Editing a nanobody against a NifU N-terminal domain

The surface this nanobody covers is a patch of strands and loops with helices along one side. It belongs to the target, a NIF system FeS cluster assembly NifU N-terminal domain-containing protein from an unclassified Bacteroides.

Target sequence: MVTIRKILKDCGYSDKAIAYYINRVNVGVIDKPTIQHAITGPCGDTIEYYFIIESNVIREVKFLAIGCPGIYSSGSALTTMILGKTPEQAIRLHVEDIVDFLEGVPEMKMECVVLAKKGMDEALVNL

Starting nanobody: EVQLVESGGGLVQPGGSLRLSCAASGVTSSTIGMGWFRQAPGKGREFVATHFNSPEWDRTNYADSVKGRFTISRDNAGNSVYLQMNSLRAEDTAVYYCLFKVAIEEEVPLWISYWGQGTQVTVSS

Folding the sequences together gives this model.
């Protein structure tokens, strides 16, 4: 664990982004979700969201991912930011809002942030 | 070191079937993800099918364009993944690549991607 923190810091991840990744924030499944949706990027990174939406409010949200630390930290950030929001509010978030929330990610990992946002938008548009 | 060998491509008429195979050697982890991707001339690489098997994730996913026609499967003994392609269409013409993602850390998810060299599938009358 100590070694992975140093490697990620040297790559340009913020302490906040590293903490979200290491602590697996909101990683998991929801049984019988309102929405379950996966997106796979051209590099094979995959993120799958699970939502409980009641009365137009996101009551629960979880995700699973396979990919780099950037996809995990992005998923953890995004799911944290949208809990308690309406789907419309969640869709209006920008990729820059996720990066700001995480206090920075490596520039080469911006594709992971974009993929995480796109997957969430696809899930919520299909309501 | 992980090495991938793809096979099973070829020329087939519309409505026909092909079975692609991808054999992996050097895989030492039991936590792996497998998939098939394709790239048509002049287009980017696109997702076809994935099967992910990890402690928290045992999922199979298909691109909408292939659902009901293509089936991904695997052979646990040989670390092989297969793509059964039925009801083939001209639009399925592409180079097909297999993907293995191998977990290299157990406590924190860290994955390495290995890609095959590609096998050509051509669907034409």

Residues are numbered sequentially along each chain, not by an antibody scheme. At the outset, the binder's CDR2 lies across the target's strands at T46, E48 and L64 to I66. CDR3 reaches the target's D45, I66 and helical tyrosines Y21 and Y72, while the framework covers its T40, C43 and G44.

All structures and effects on binding described here are a prediction model's presumably reasonable guesses, not measurements. Each mutant carries one edit to the working design, the best so far, and is compared with it.

1. When W57H is introduced into CDR2 of the starting design, binding is predicted to weaken. The tryptophan spreads over the target's T46, E48, L64, A65 and I66 and hydrogen-bonds to E48. Histidine gives all this up and only grazes the target's V29. Its smaller, more polar ring seems unable to span the strands as the indole does, so W57 stays.

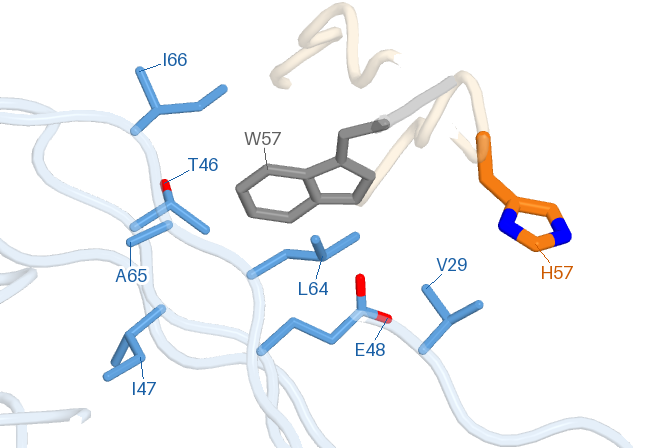
W57H near the target's T46, E48 and L64 to I66, with the old side chain gray, the new one orange and target residues blue. Dashes in these pictures mark polar contacts in a single prediction; the text counts only contacts that most of the models share.

2. The P109A mutant probably binds worse, according to the model. This CDR3 proline rests against the target's Y21 and Y72, and its backbone hydrogen-bonds to Y21. Alanine retains only the Y72 contact, although the binder's V108 takes over a backbone hydrogen bond to Y21. Proline stacks well on aromatic rings and stiffens a loop, and either property may be why it is worth keeping.

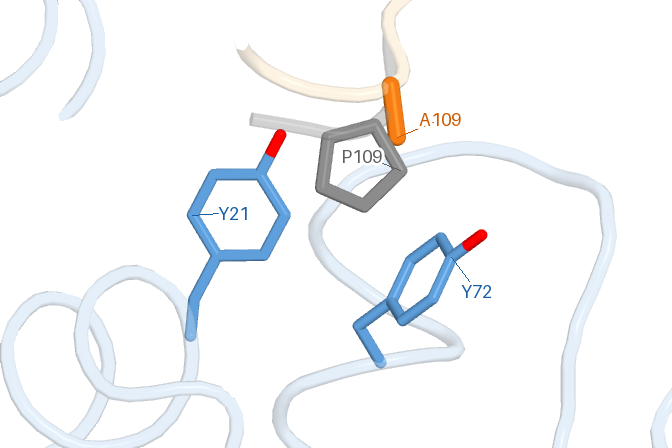
P109A with the target's Y21 and Y72.

3. The W111Y mutant is expected to bind more tightly than the working design. Both side chains at this CDR3 position lie against the target's I66, G67 and Y72 and hydrogen-bond to Y72. The one new contact is nearby, between the binder's V108 and the target's I4. A smaller ring may let the loop settle better, though the contacts offer little evidence. W111Y is carried forward.

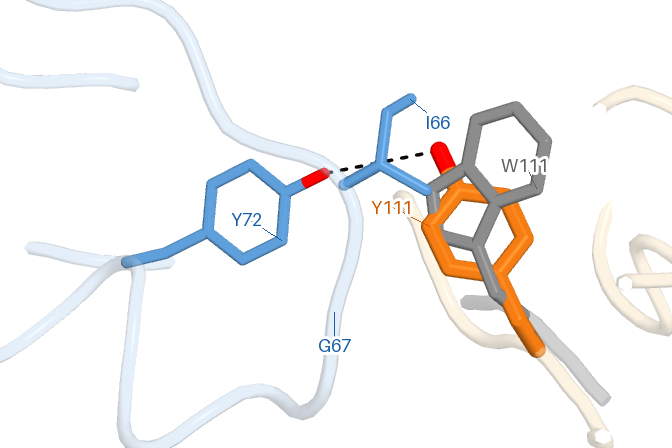
W111Y with the target's I66, G67 and Y72.

4. As a result of Y111L, predicted affinity decreases. Leucine still touches the target's I66 but loses G67 and Y72, including the hydrogen bond, and the binder's K101 also comes away from I66. Hydrophobicity alone appears insufficient here, perhaps because a branched side chain lacks the reach and flat face of a ring. Y111 remains.

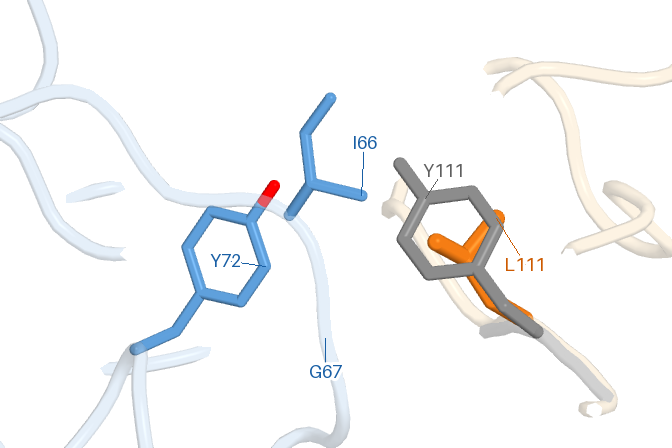
Y111L with the target's I66, G67 and Y72.

5. With V108G installed, the nanobody is predicted to be a far inferior binder. The CDR3 valine sits against the target's helical residues I4 and Y21, whereas glycine makes no lasting contact. The binder's L110 picks up I4, apparently without making good the loss. Removing the side chain probably uncovers a hydrophobic patch and loosens the loop, and the valine is kept.

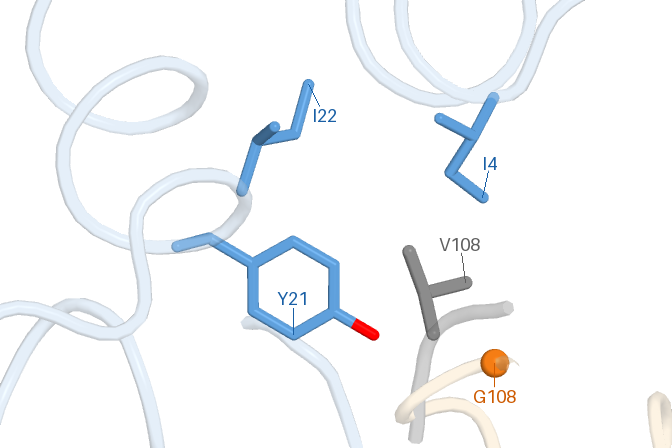
V108G with the target's I4, Y21 and I22.

6. When F52I is introduced into CDR2, modelled binding improves. Phenylalanine and isoleucine touch the same target residues, T46 and I66, so the contacts do not explain the gain. One possibility is that a compact hydrophobic side chain fits against these two branched strand residues more comfortably than a rigid ring. F52I joins the working design.

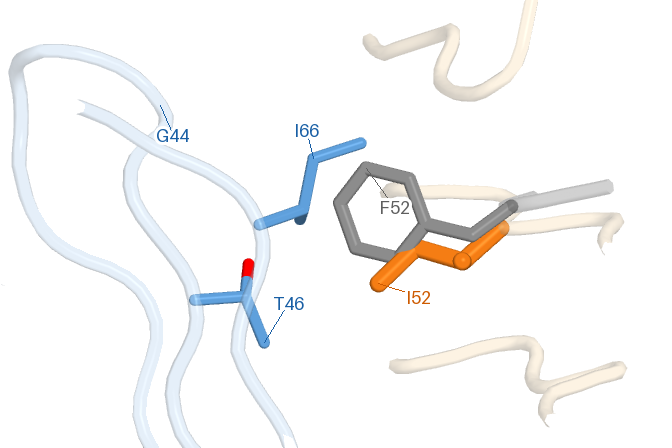
F52I with the target's G44, T46 and I66.

7. The G33Q mutant probably binds better, by the model's estimate. The CDR1 glycine only brushes the target's I66. Glutamine reaches out to form hydrogen bonds with the target's T46 and the backbone of G44, and the bond from the binder's Y111 to the target's Y72, which has lapsed, reappears. The amide seems to fill unused space and find polar partners there. G33Q is adopted.

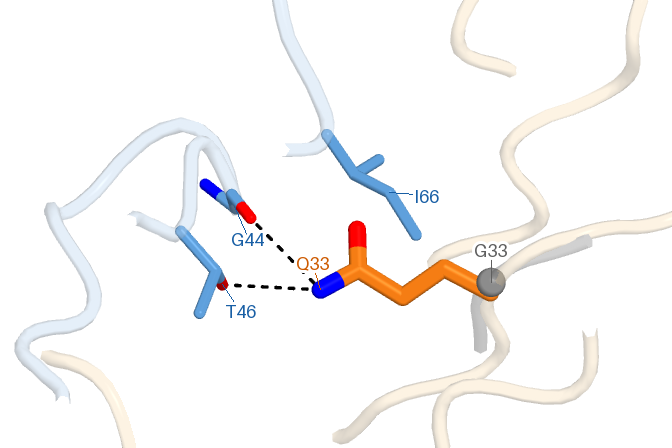
G33Q with the target's G44, T46 and I66.

8. The V108Y mutant is expected to bind about as well as the working design. Valine now touches the target's M1, I4 and Y21. Tyrosine keeps the last two and exchanges M1 for I22, while the binder's L110 gains a contact with I4. This site evidently has room for a larger side chain, but the extra bulk brings no clear benefit, so V108 stays.

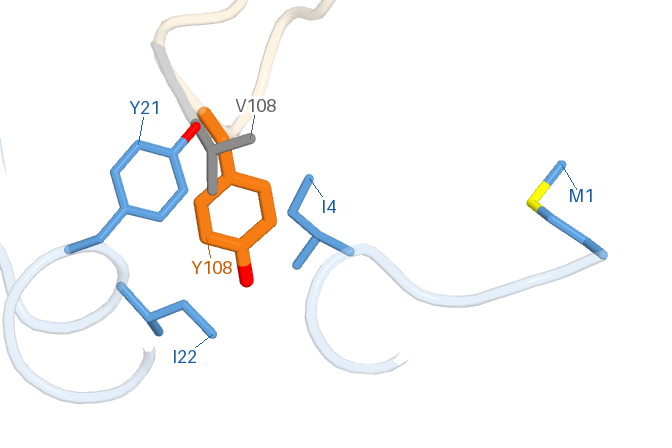
V108Y with the target's M1, I4, Y21 and I22.

9. As a result of Y111W, which restores the original residue, computed affinity falls. Tryptophan covers the target's I66, G67 and Y72 as tyrosine does, but its hydrogen bond goes to the G67 backbone instead of Y72. The binder's V108 also loses contact with the target's Y21. In agreement with mutant 3, the double ring may be bulky enough to disturb the neighboring loop. Tyrosine is retained.

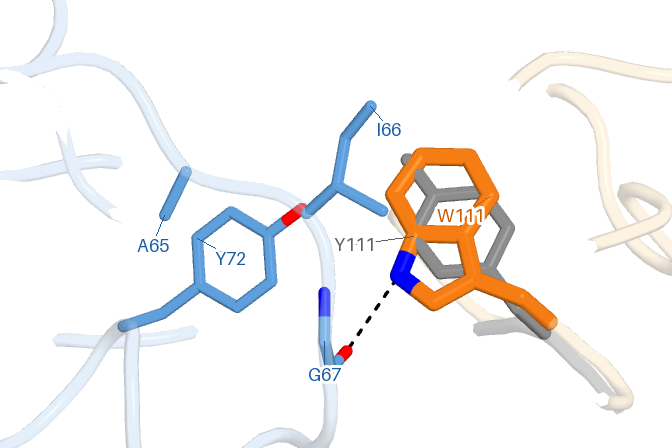
Y111W with the target's A65, I66, G67 and Y72.

10. With Y111K installed, the model predicts an inferior binder. Like leucine, lysine holds on to only the target's I66. The binder's P109 also loses the target's Y72, and K101 loses a hydrogen bond to the target's C43 backbone. New contacts from the binder's E56 and W57, to the target's R24 and I47 respectively, do not appear to compensate. A flexible, charged chain is probably a poor substitute for a ring on this largely nonpolar patch, and the edit is dropped.

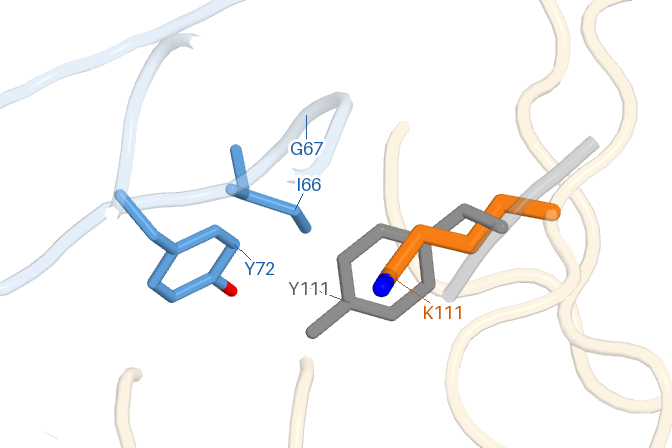
Y111K with the target's I66, G67 and Y72.

11. When Y111F is introduced, predicted binding is essentially unchanged. Phenylalanine preserves the packing against the target's I66, G67 and Y72 but has no hydroxyl to bond with Y72. This isolates the hydroxyl and suggests that it contributes little. Across the variants at this position, a single aromatic ring looks like the feature that matters. The working design keeps Y111.

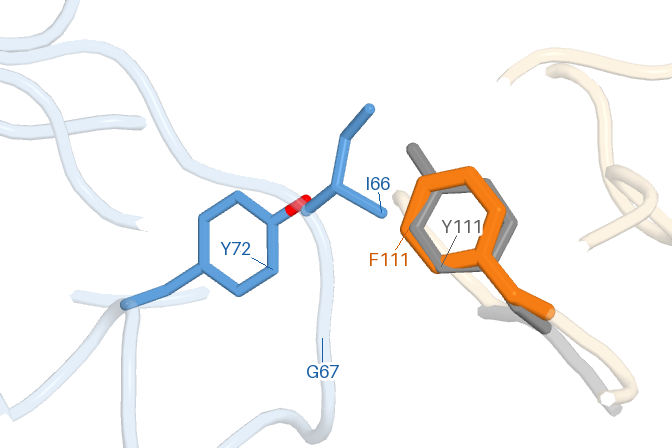
Y111F with the target's I66, G67 and Y72.

12. The E56K mutant probably binds about equally well, going by the prediction. In the working design this CDR2 glutamate merely skims the target's L64, and lysine does the same. E56 forms a salt bridge with the target's R24 in some structures, including the starting one, but tolerance of a charge reversal suggests that this intermittent pairing is worth little. E56 is left in place.

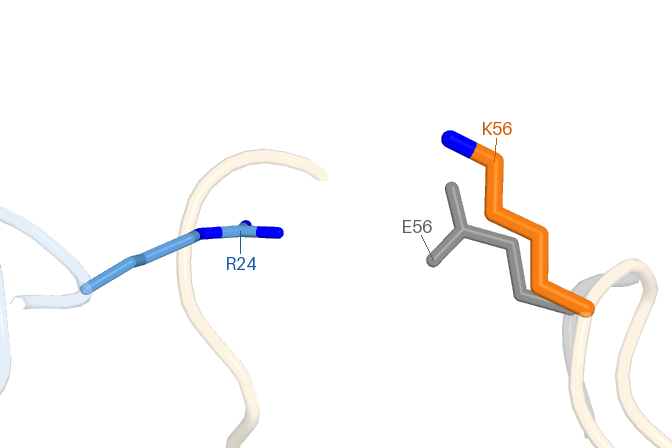
E56K with the target's R24.

13. The V108G mutant, now made on a design that also carries F52I and G33Q, is expected to bind less tightly than the working design. Glycine gives up the valine's contacts with the target's M1, I4 and Y21, and the binder's L110 again picks up I4. The predicted penalty is smaller than before, but the same direction on two backgrounds argues that this position needs a side chain. V108 stays.

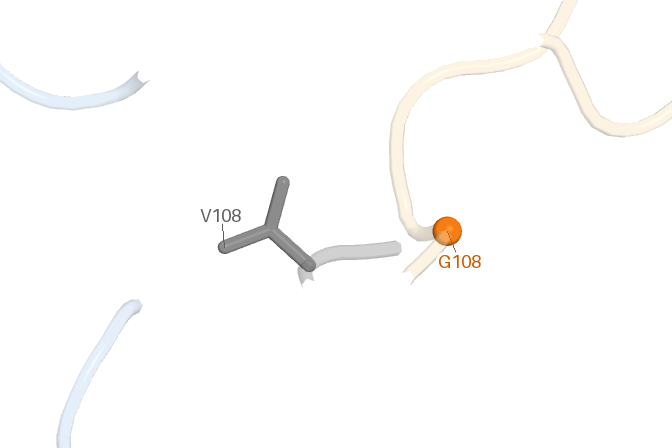
V108G, with the old binder laid onto the new pose and no target residue near enough to be drawn.

14. As a result of K101Q, modelled affinity drops. This CDR3 lysine forms a salt bridge with the target's D45, hydrogen-bonds to its C43 backbone and lies along G44 and I66. The shorter, neutral glutamine loses both polar interactions and makes only glancing contact with C43, G44 and I66. The site appears to call for both length and positive charge, so K101 is kept.

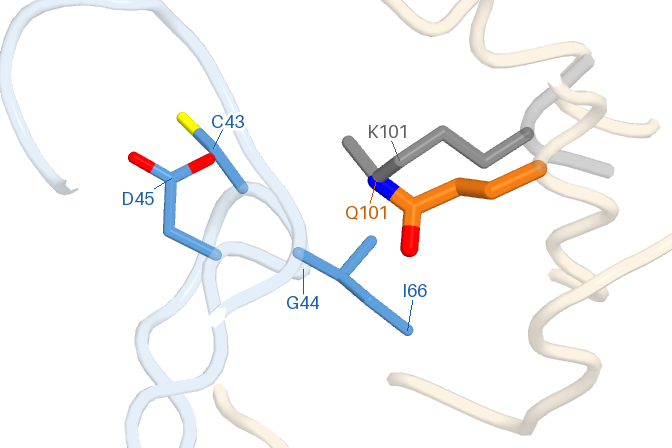
K101Q with the target's C43, G44, D45 and I66.

15. With I52T installed, the nanobody is expected to be a weaker binder. Threonine stays against the target's I66 but loses T46. It is branched like isoleucine, yet shorter and more polar. Read together with F52I, this suggests a space best filled by a medium-sized hydrophobic side chain, and I52 remains.

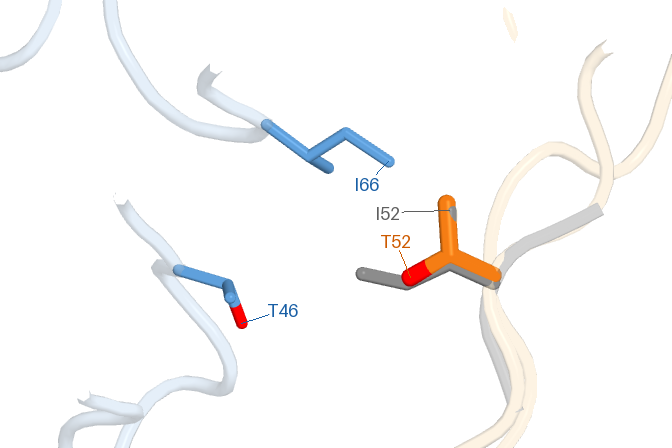
I52T with the target's T46 and I66.

16. When R59L is introduced into CDR2, binding is predicted to improve. Arginine lies against the target's E48 and forms a salt bridge with it. Leucine instead rests on the target's A38, and the binder's N61 gains a hydrogen bond to the target's T40. In CDR3, V108 and L110 lose their respective contacts with the target's I4 and P69. An exposed salt bridge competes with water and often yields little, so nonpolar packing plus the new hydrogen bond may be the better trade. R59L is carried forward.

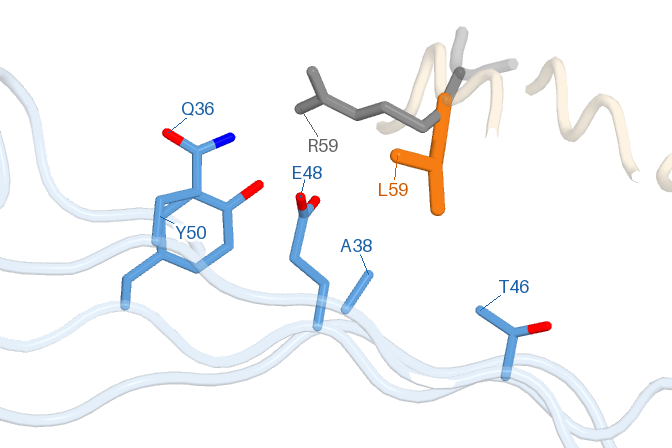
R59L with the target's Q36, A38, T46, E48 and Y50.

The best design overall carries G33Q, F52I, R59L and W111Y. It is predicted to bind far better than the starting nanobody, and its interface is modelled with confidence.

Final nanobody: EVQLVESGGGLVQPGGSLRLSCAASGVTSSTIQMGWFRQAPGKGREFVATHINSPEWDLTNYADSVKGRFTISRDNAGNSVYLQMNSLRAEDTAVYYCLFKVAIEEEVPLYISYWGQGTQVTVSS

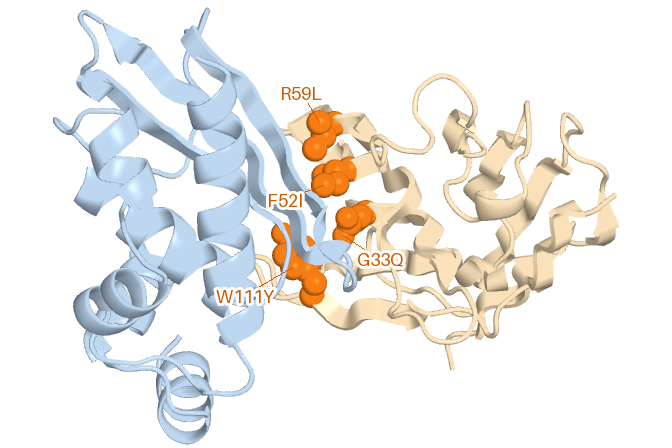
The final complex, with the target pale blue, the binder pale orange and the side chains that differ from the start as orange spheres.

On the target's strands, the predictions favor close, mostly hydrophobic coverage centered on I66 and T46. The binder supplies this with a broad tryptophan at 57 and a compact isoleucine at 52, with leucine at 59 against the target's A38. The favored polar contacts come from the binder's Q33, to the target's G44 backbone and T46, and from its K101, to the target's D45. Framework residues F37, F47 and W115 cover the target's T40 to G44 stretch, but their importance is untested.

Toward the helices, the predictions favor proline at binder position 109, against the target's Y21 and Y72, and a side chain such as valine or tyrosine at 108. Position 111 does best with tyrosine or phenylalanine, although in the final structure Y111 touches only the target's I66.

The edits to avoid, by these predictions, are glycine at 108, alanine at 109, histidine at 57, threonine or a return to phenylalanine at 52, glutamine at 101, and leucine, lysine or tryptophan at 111. Salt bridges need judging one at a time: the model favors keeping the one to the target's D45, while the binder's E56 and R59 both appear replaceable.